The starting design is a 115-residue nanobody directed at an AMP-binding enzyme from Mycobacterium marinum, of which the sequence here may be a single domain.

Target: QYLGRADEQVKIRGYRIECGEVTAALTALDGVEQAIVIARDDTPGQPRLVAYYTTTSGTRLDTTDIRTSLSQVLPPYMVPAAFIEIDQLPL

Starting nanobody: QVQLQESGGGLVQAGGSLRLSCAASGSISSINPWTWYRQAPGKQREWVATMYDDGSTDYASSVEGRFTLSRDNAKNTVYLQMNSLKPEDTAVYYCNLKDEEGSYWGQGTQVTVSS

All structures here are models of the complex, and every binding outcome is predicted from them rather than measured. Residues are numbered sequentially along each chain, not by an antibody scheme.

The nanobody rests its framework residues Tyr37, Gln44 and Trp47 on the target's hydrophobic Val73–Pro76 stretch, and Trp47 makes a backbone hydrogen bond with target Gln72. CDR1 and CDR2 cover the target's Tyr15, Pro76 and Tyr77. CDR3 faces a charged patch, where Lys98 pairs with target Glu21 and Glu100 with target Arg16.

The first candidate is Asp58→Glu/Ser103→Asp. Asp58 in CDR2 lies against target Pro76, and Ser103 in CDR3 hydrogen-bonds to target Glu21. The pair comes out ahead in the prediction and becomes the current lead. Glu58 keeps the proline contact, while Asp103 trades the hydrogen bond for a negative charge near the target glutamate. These contacts do not explain the gain.

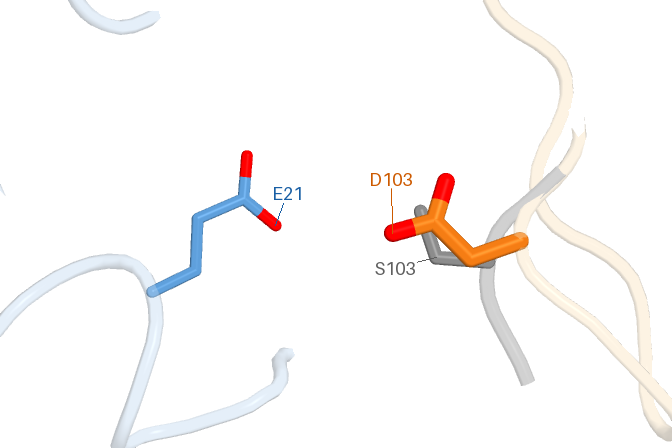
Ser103→Asp beside target Glu21, with the old side chain in gray, the new one in orange and the target in blue. The close-ups each come from a single predicted structure, whose polar contacts are dashed; the text goes by what most predictions agree on, which may be fewer bonds.

Next is Pro33→Val/Asp53→Ser/Asp54→Gln. In the current lead, Pro33 of CDR1 sits against target Tyr15 and Tyr77; in CDR2, Asp53 grazes target Tyr15 and Asp54 has no lasting contact. This candidate underperforms in silico. Val33 and Ser53 keep the old contacts, Gln54 hydrogen-bonds to target Tyr15, and Lys98 now meets target Arg16. Asp103, however, comes near target Glu18, and that repulsion or the loss of proline's rigidity may outweigh the additions.

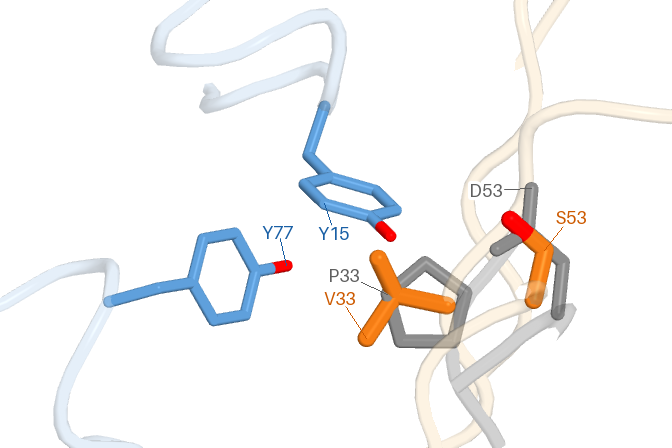
Pro33→Val/Asp53→Ser with target Tyr15 and Tyr77.

Tyr52→His/Glu58→Ile/Asp99→Tyr alters the CDR2 ring that lies on target Tyr15 and Tyr77, the contact with target Pro76, and a CDR3 residue that brushes target Arg16. The combination is predicted to be damaging. The nanobody docks differently, with His52 against the target's Arg40 and Tyr52, Ile58 against the target's Gln1 and Leu3, and Tyr99 without a steady partner. The shift suggests that the altered CDR2 no longer suits the original site.

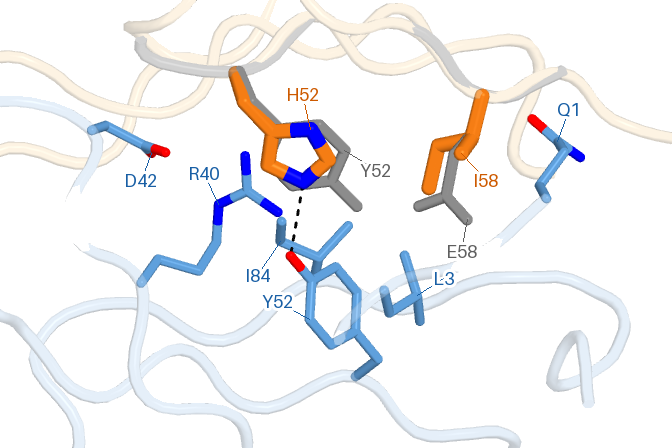
Tyr52→His/Glu58→Ile, with the earlier binder superposed on this candidate's pose, near target Gln1, Leu3, Arg40 and Tyr52.

Pro33→Phe/Thr35→Tyr/Asp53→Tyr introduces three aromatic rings. They replace the proline beside the two target tyrosines and two residues in light contact, Thr35 of CDR1 with target Pro75 and Asp53 with target Tyr15. The candidate falls far behind in the prediction, and its placement on the target is uncertain. Crowding is a plausible cause, though no single ring can be blamed.

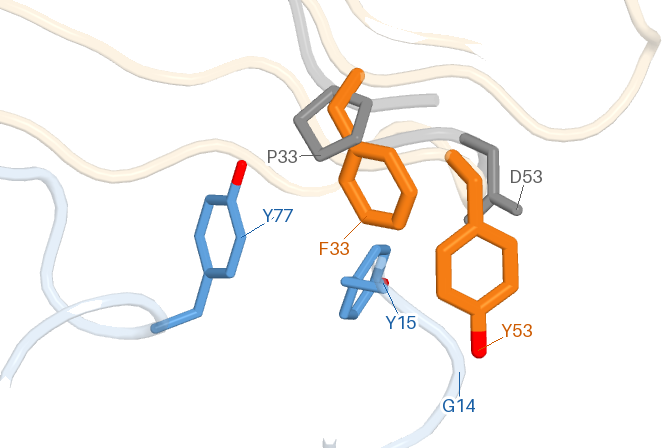
Pro33→Phe/Asp53→Tyr overlaid on the current lead's pose, with target Gly14, Tyr15 and Tyr77.

In Pro33→Phe/Thr50→Ile/Lys98→Ala, the same change beside the target tyrosines has different partners. Thr50 in CDR2 skims target Pro75, while Lys98 forms a salt bridge with target Glu21 and leans on target Met78. The predicted damage is severe, and no reliable binding mode emerges. Alanine cannot supply the salt bridge, which probably compounds any trouble from the added bulk.

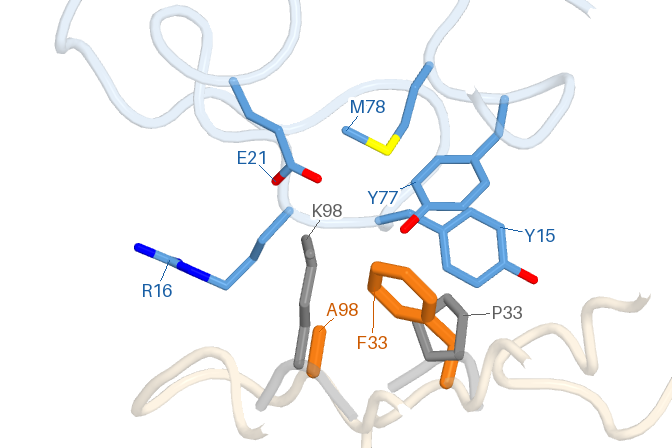
Pro33→Phe/Lys98→Ala placed in the current lead's pose, among target Tyr15, Arg16, Glu21, Tyr77 and Met78.

Thr50→Ile/Tyr52→Asn stays within CDR2, changing the slight contact with target Pro75 and the ring against target Tyr15 and Tyr77. It underperforms badly in silico. The model settles on no dependable orientation. Asparagine offers much less packing surface than tyrosine, a likely cost, although Ile50 may contribute.

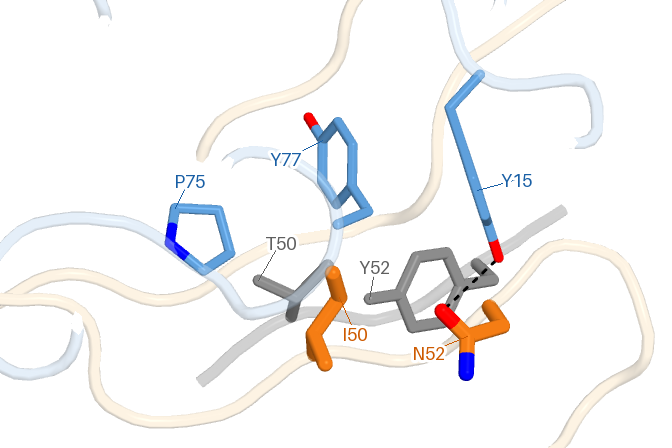
Thr50→Ile/Tyr52→Asn with target Tyr15, Pro75 and Tyr77.

Pro33→Leu/Glu58→Asp/Asp103→Arg enlarges the residue on the target tyrosines, shortens the one on target Pro76, and reverses the charge next to target Glu21. It comes out far behind the current lead in the prediction. Leu33 and Asp58 preserve their packing, and Arg103 forms a salt bridge with target Glu21. Lys98 loses its own bridge to that residue and hydrogen-bonds to the backbone of target Arg16 instead, so the two positive side chains may be competing for one partner.

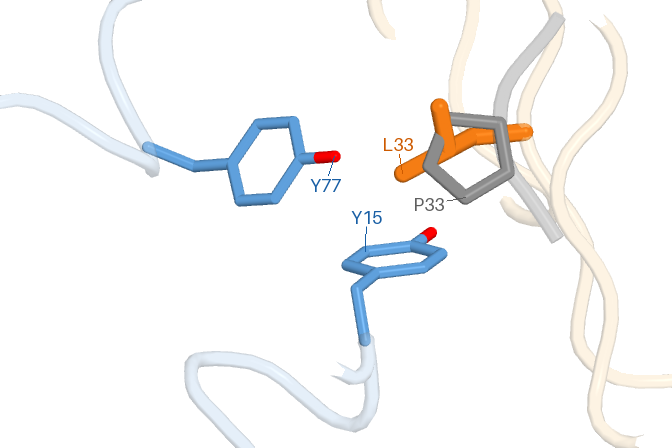
Pro33→Leu beside target Tyr15 and Tyr77.

Asp54→Gln/Gly102→Asp changes one position in CDR2 and one in CDR3, neither in sustained contact with the target. The mutations are predicted to be tolerated, with essentially no change, and the current lead is retained. Asp99 picks up a backbone hydrogen bond to target Arg16, but neither new residue engages the target, which probably accounts for the level result.

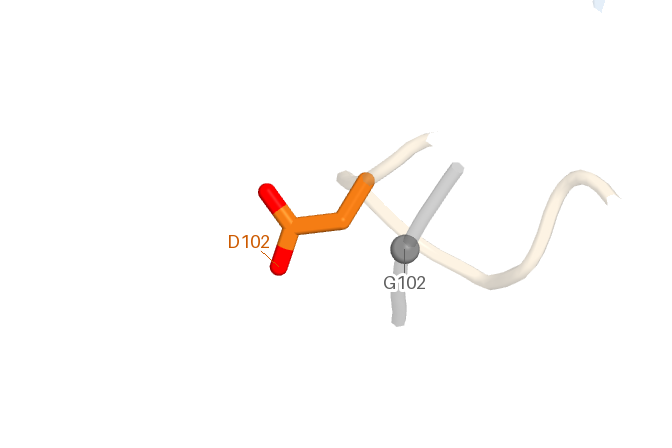
Gly102→Asp, with no target residue near enough to draw.

Pro33→Phe/Tyr52→Ala/Asp53→Trp redistributes the nanobody's aromatic rings. Pro33 and Tyr52 both contact target Tyr15 and Tyr77, and Asp53 just reaches the former. The prediction marks this set as strongly damaging, leaving the complex poorly defined. Rings at neighboring positions apparently cannot stand in for Tyr52, and may themselves be too large.

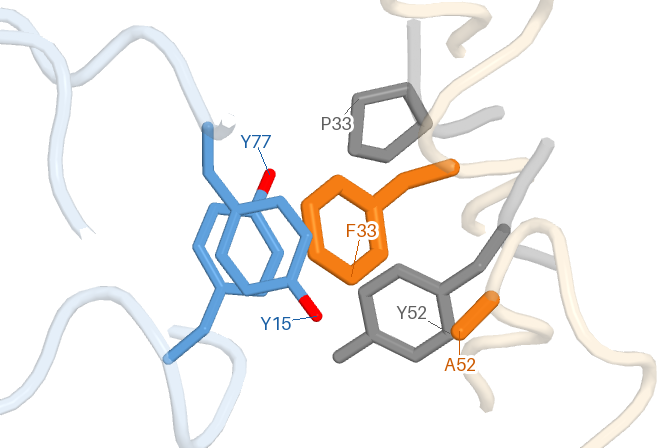
Pro33→Phe/Tyr52→Ala with target Tyr15 and Tyr77.

The next candidate is Asn32→Tyr/Tyr52→Lys/Glu100→Gln. In the current lead, Asn32 of CDR1 grazes target Arg16, Tyr52 spans the two target tyrosines, and Glu100 forms a salt bridge with target Lys11. The candidate underperforms in silico. Tyr32 finds no stable partner, Lys52 reaches only target Tyr15, and Gln100 merely brushes target Gln9, Lys11 and Arg16. Losing both an ion pair and the packing on target Tyr77 is the likely reason.

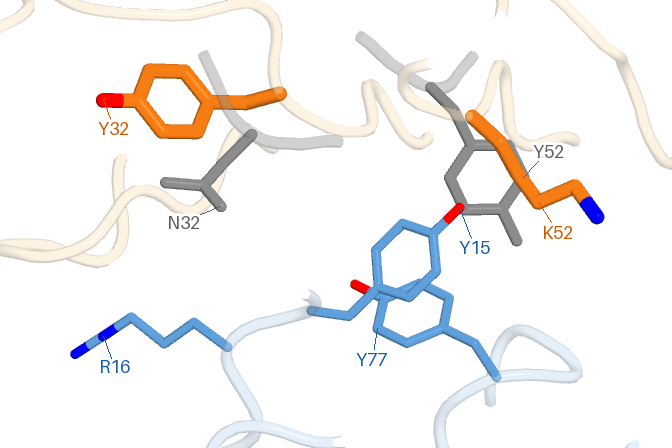
Asn32→Tyr/Tyr52→Lys near target Tyr15, Arg16 and Tyr77.

Tyr52→Leu/Glu58→Trp/Asp99→Ser puts an aliphatic side chain at the target tyrosines, a large ring at target Pro76, and a serine where aspartate skims target Arg16. This lands far behind in the prediction, without a trustworthy docking arrangement. Leucine may be a poor substitute for a flat ring, or tryptophan may not fit; the two cannot be separated here.

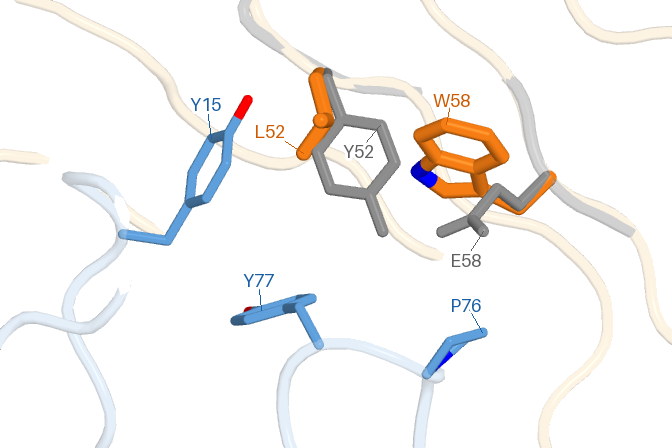
Tyr52→Leu/Glu58→Trp superposed on the current lead's pose, with target Tyr15, Pro76 and Tyr77.

Ile31→Val/Pro33→Val is confined to CDR1, where Ile31 makes no persistent contact and Pro33 meets target Tyr15 and Tyr77. In silico it underperforms by a wide margin. Val33 nevertheless keeps both tyrosines, and Val31 gains contact with target Gly14 and Tyr15. The contacts offer no explanation, though a change in loop shape or stiffness is possible.

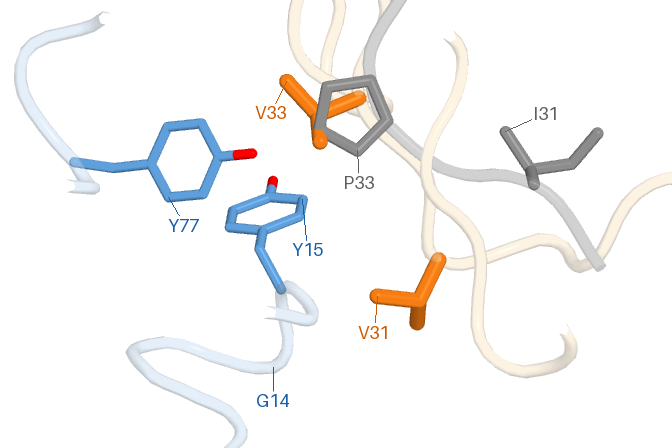
Ile31→Val/Pro33→Val with target Gly14, Tyr15 and Tyr77.

Pro33→Leu/Glu58→Asp/Lys98→Arg revisits the positions on the target tyrosines and target Pro76, and replaces the lysine that contacts target Glu21 and Met78. The set is predicted to be advantageous, and all three mutations enter the current lead. Leu33 and Asp58 hold the existing packing. Arg98 keeps the bridge to target Glu21, lies along target Arg16 despite their like charges, and hydrogen-bonds to that residue's backbone and to target Tyr77. Asp99 and Gly102 add backbone hydrogen bonds to target Arg16, and Asp53 settles against target Tyr15. The earlier candidate with Leu33 and Asp58 differs only in having Lys98 and Arg103, which suggests that arginine's broad hydrogen-bonding group is better placed at 98 than at 103.

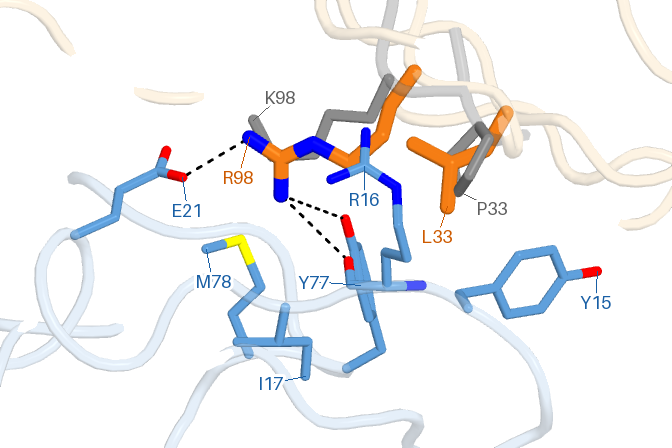
Pro33→Leu/Lys98→Arg among target Tyr15, Arg16, Glu21, Tyr77 and Met78.

From this lead comes Asn32→Asp/Arg98→Asp/Glu100→Phe. Asn32 lightly touches target Tyr15, Arg98 links target Arg16, Glu21 and Tyr77, and Glu100 now only grazes target Lys11 and Arg16. The candidate is predicted to be highly damaging and cannot be placed with confidence. In the old orientation, Asp98 would direct a short acidic side chain toward target Glu21, a probable contributor.

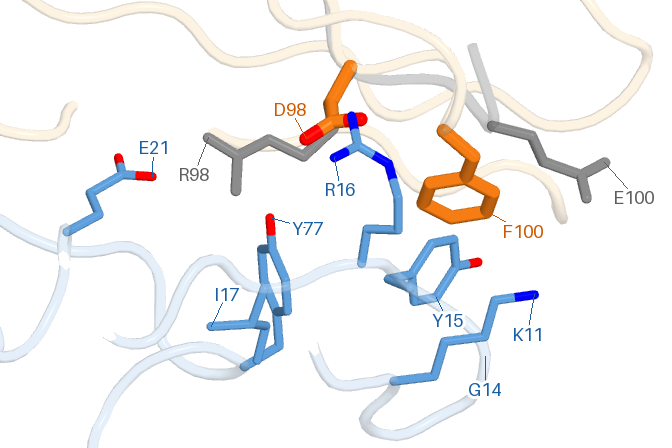
Arg98→Asp/Glu100→Phe overlaid on the current lead's pose, near target Lys11, Arg16, Glu21 and Tyr77.

Leu33→Ile/Thr50→Ile/Gly102→Ser changes the leucine on the two target tyrosines, the threonine at the edge of target Pro75, and the glycine whose backbone bonds to target Arg16. The prediction puts it far behind. Ile33 and Ser102 retain their contacts, Ile50 presses on target Pro75 and Tyr77, and Trp47 gains hydrogen bonds to the backbone of target Ser71 and Leu74. Asp58, however, loses target Pro76. The branched side chains may shift how the nanobody sits, but the contacts hardly explain so large a drop.

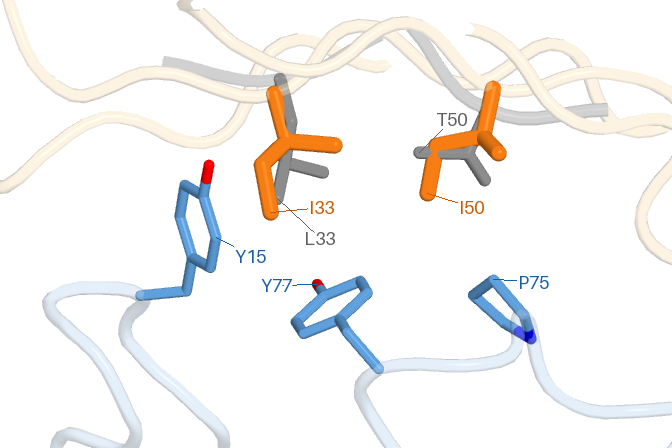
Leu33→Ile/Thr50→Ile with target Tyr15, Pro75 and Tyr77.

Leu33→Val/Asp53→Ser/Gly102→Asp shortens the leucine on the target tyrosines and the aspartate that now touches and hydrogen-bonds to target Tyr15. It also puts an acid in place of the glycine bonded to target Arg16. This candidate outperforms the current lead in silico and replaces it. Val33 keeps both tyrosines, and Ser53 and Asp102 keep the hydrogen bonds, although Arg98 loses its bond to target Tyr77. Smaller side chains may fit more easily, and the acid may complement target Arg16. All three mutations appeared earlier in candidates that brought no gain, so their value seems to depend on context, perhaps on Arg98.

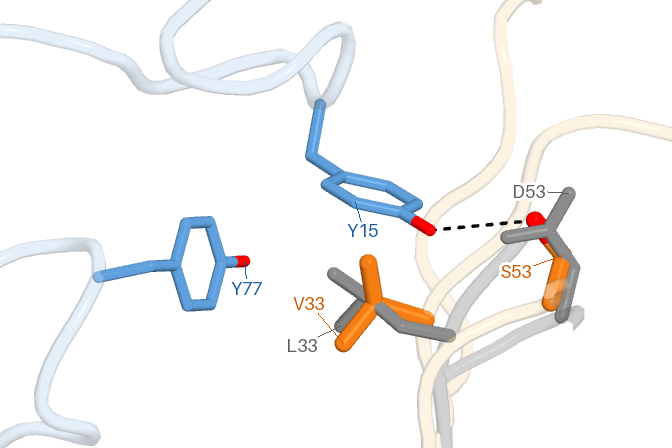
Leu33→Val/Asp53→Ser beside target Tyr15 and Tyr77.

That candidate is the best overall, coming out far ahead of the starting design in the prediction, with a confidently modeled interface. Its net mutations are Pro33→Val/Asp53→Ser/Lys98→Arg/Gly102→Asp/Ser103→Asp, position 58 having returned to aspartate.

Final nanobody: QVQLQESGGGLVQAGGSLRLSCAASGSISSINVWTWYRQAPGKQREWVATMYSDGSTDYASSVEGRFTLSRDNAKNTVYLQMNSLKPEDTAVYYCNLRDEEDDYWGQGTQVTVSS

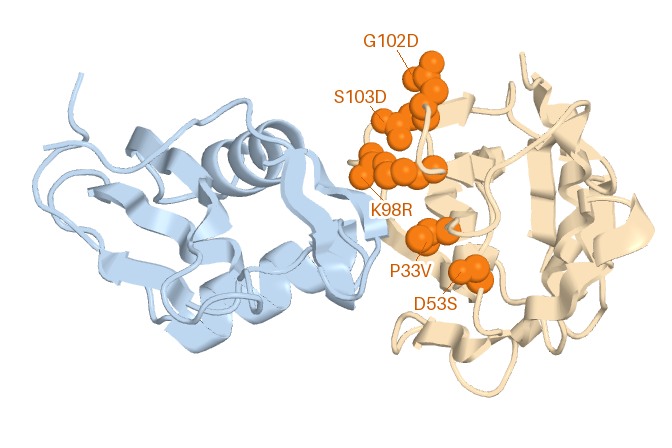
The whole final complex, with the target in pale blue, the nanobody in pale orange and side chains that differ from the start as orange spheres.

Against this target, the predictions favor a binder that covers the hydrophobic stretch, the tyrosine pair and the charged patch together. Framework Tyr37, Gln44 and Trp47, never varied here, cover target Val73–Pro76 with help from Thr50 and Asp58. At target Tyr15 and Tyr77, the favored arrangement is tyrosine at binder position 52, a small hydrogen-bonding residue at 53, and valine or leucine at 33, though those two come out ahead only alongside Arg98. In CDR3, it is arginine at 98 for target Glu21, backbone hydrogen bonds from 99 and 102 to target Arg16, and acids at 100 and 103, which in the final model pair with target Lys11 and Arg16 respectively.

The predictions disfavor every candidate that replaces binder Tyr52, removes the positive charge at 98, or carries Phe33, Ile50 or Arg103. Each of those changes comes with other mutations, so they are patterns to avoid rather than isolated effects.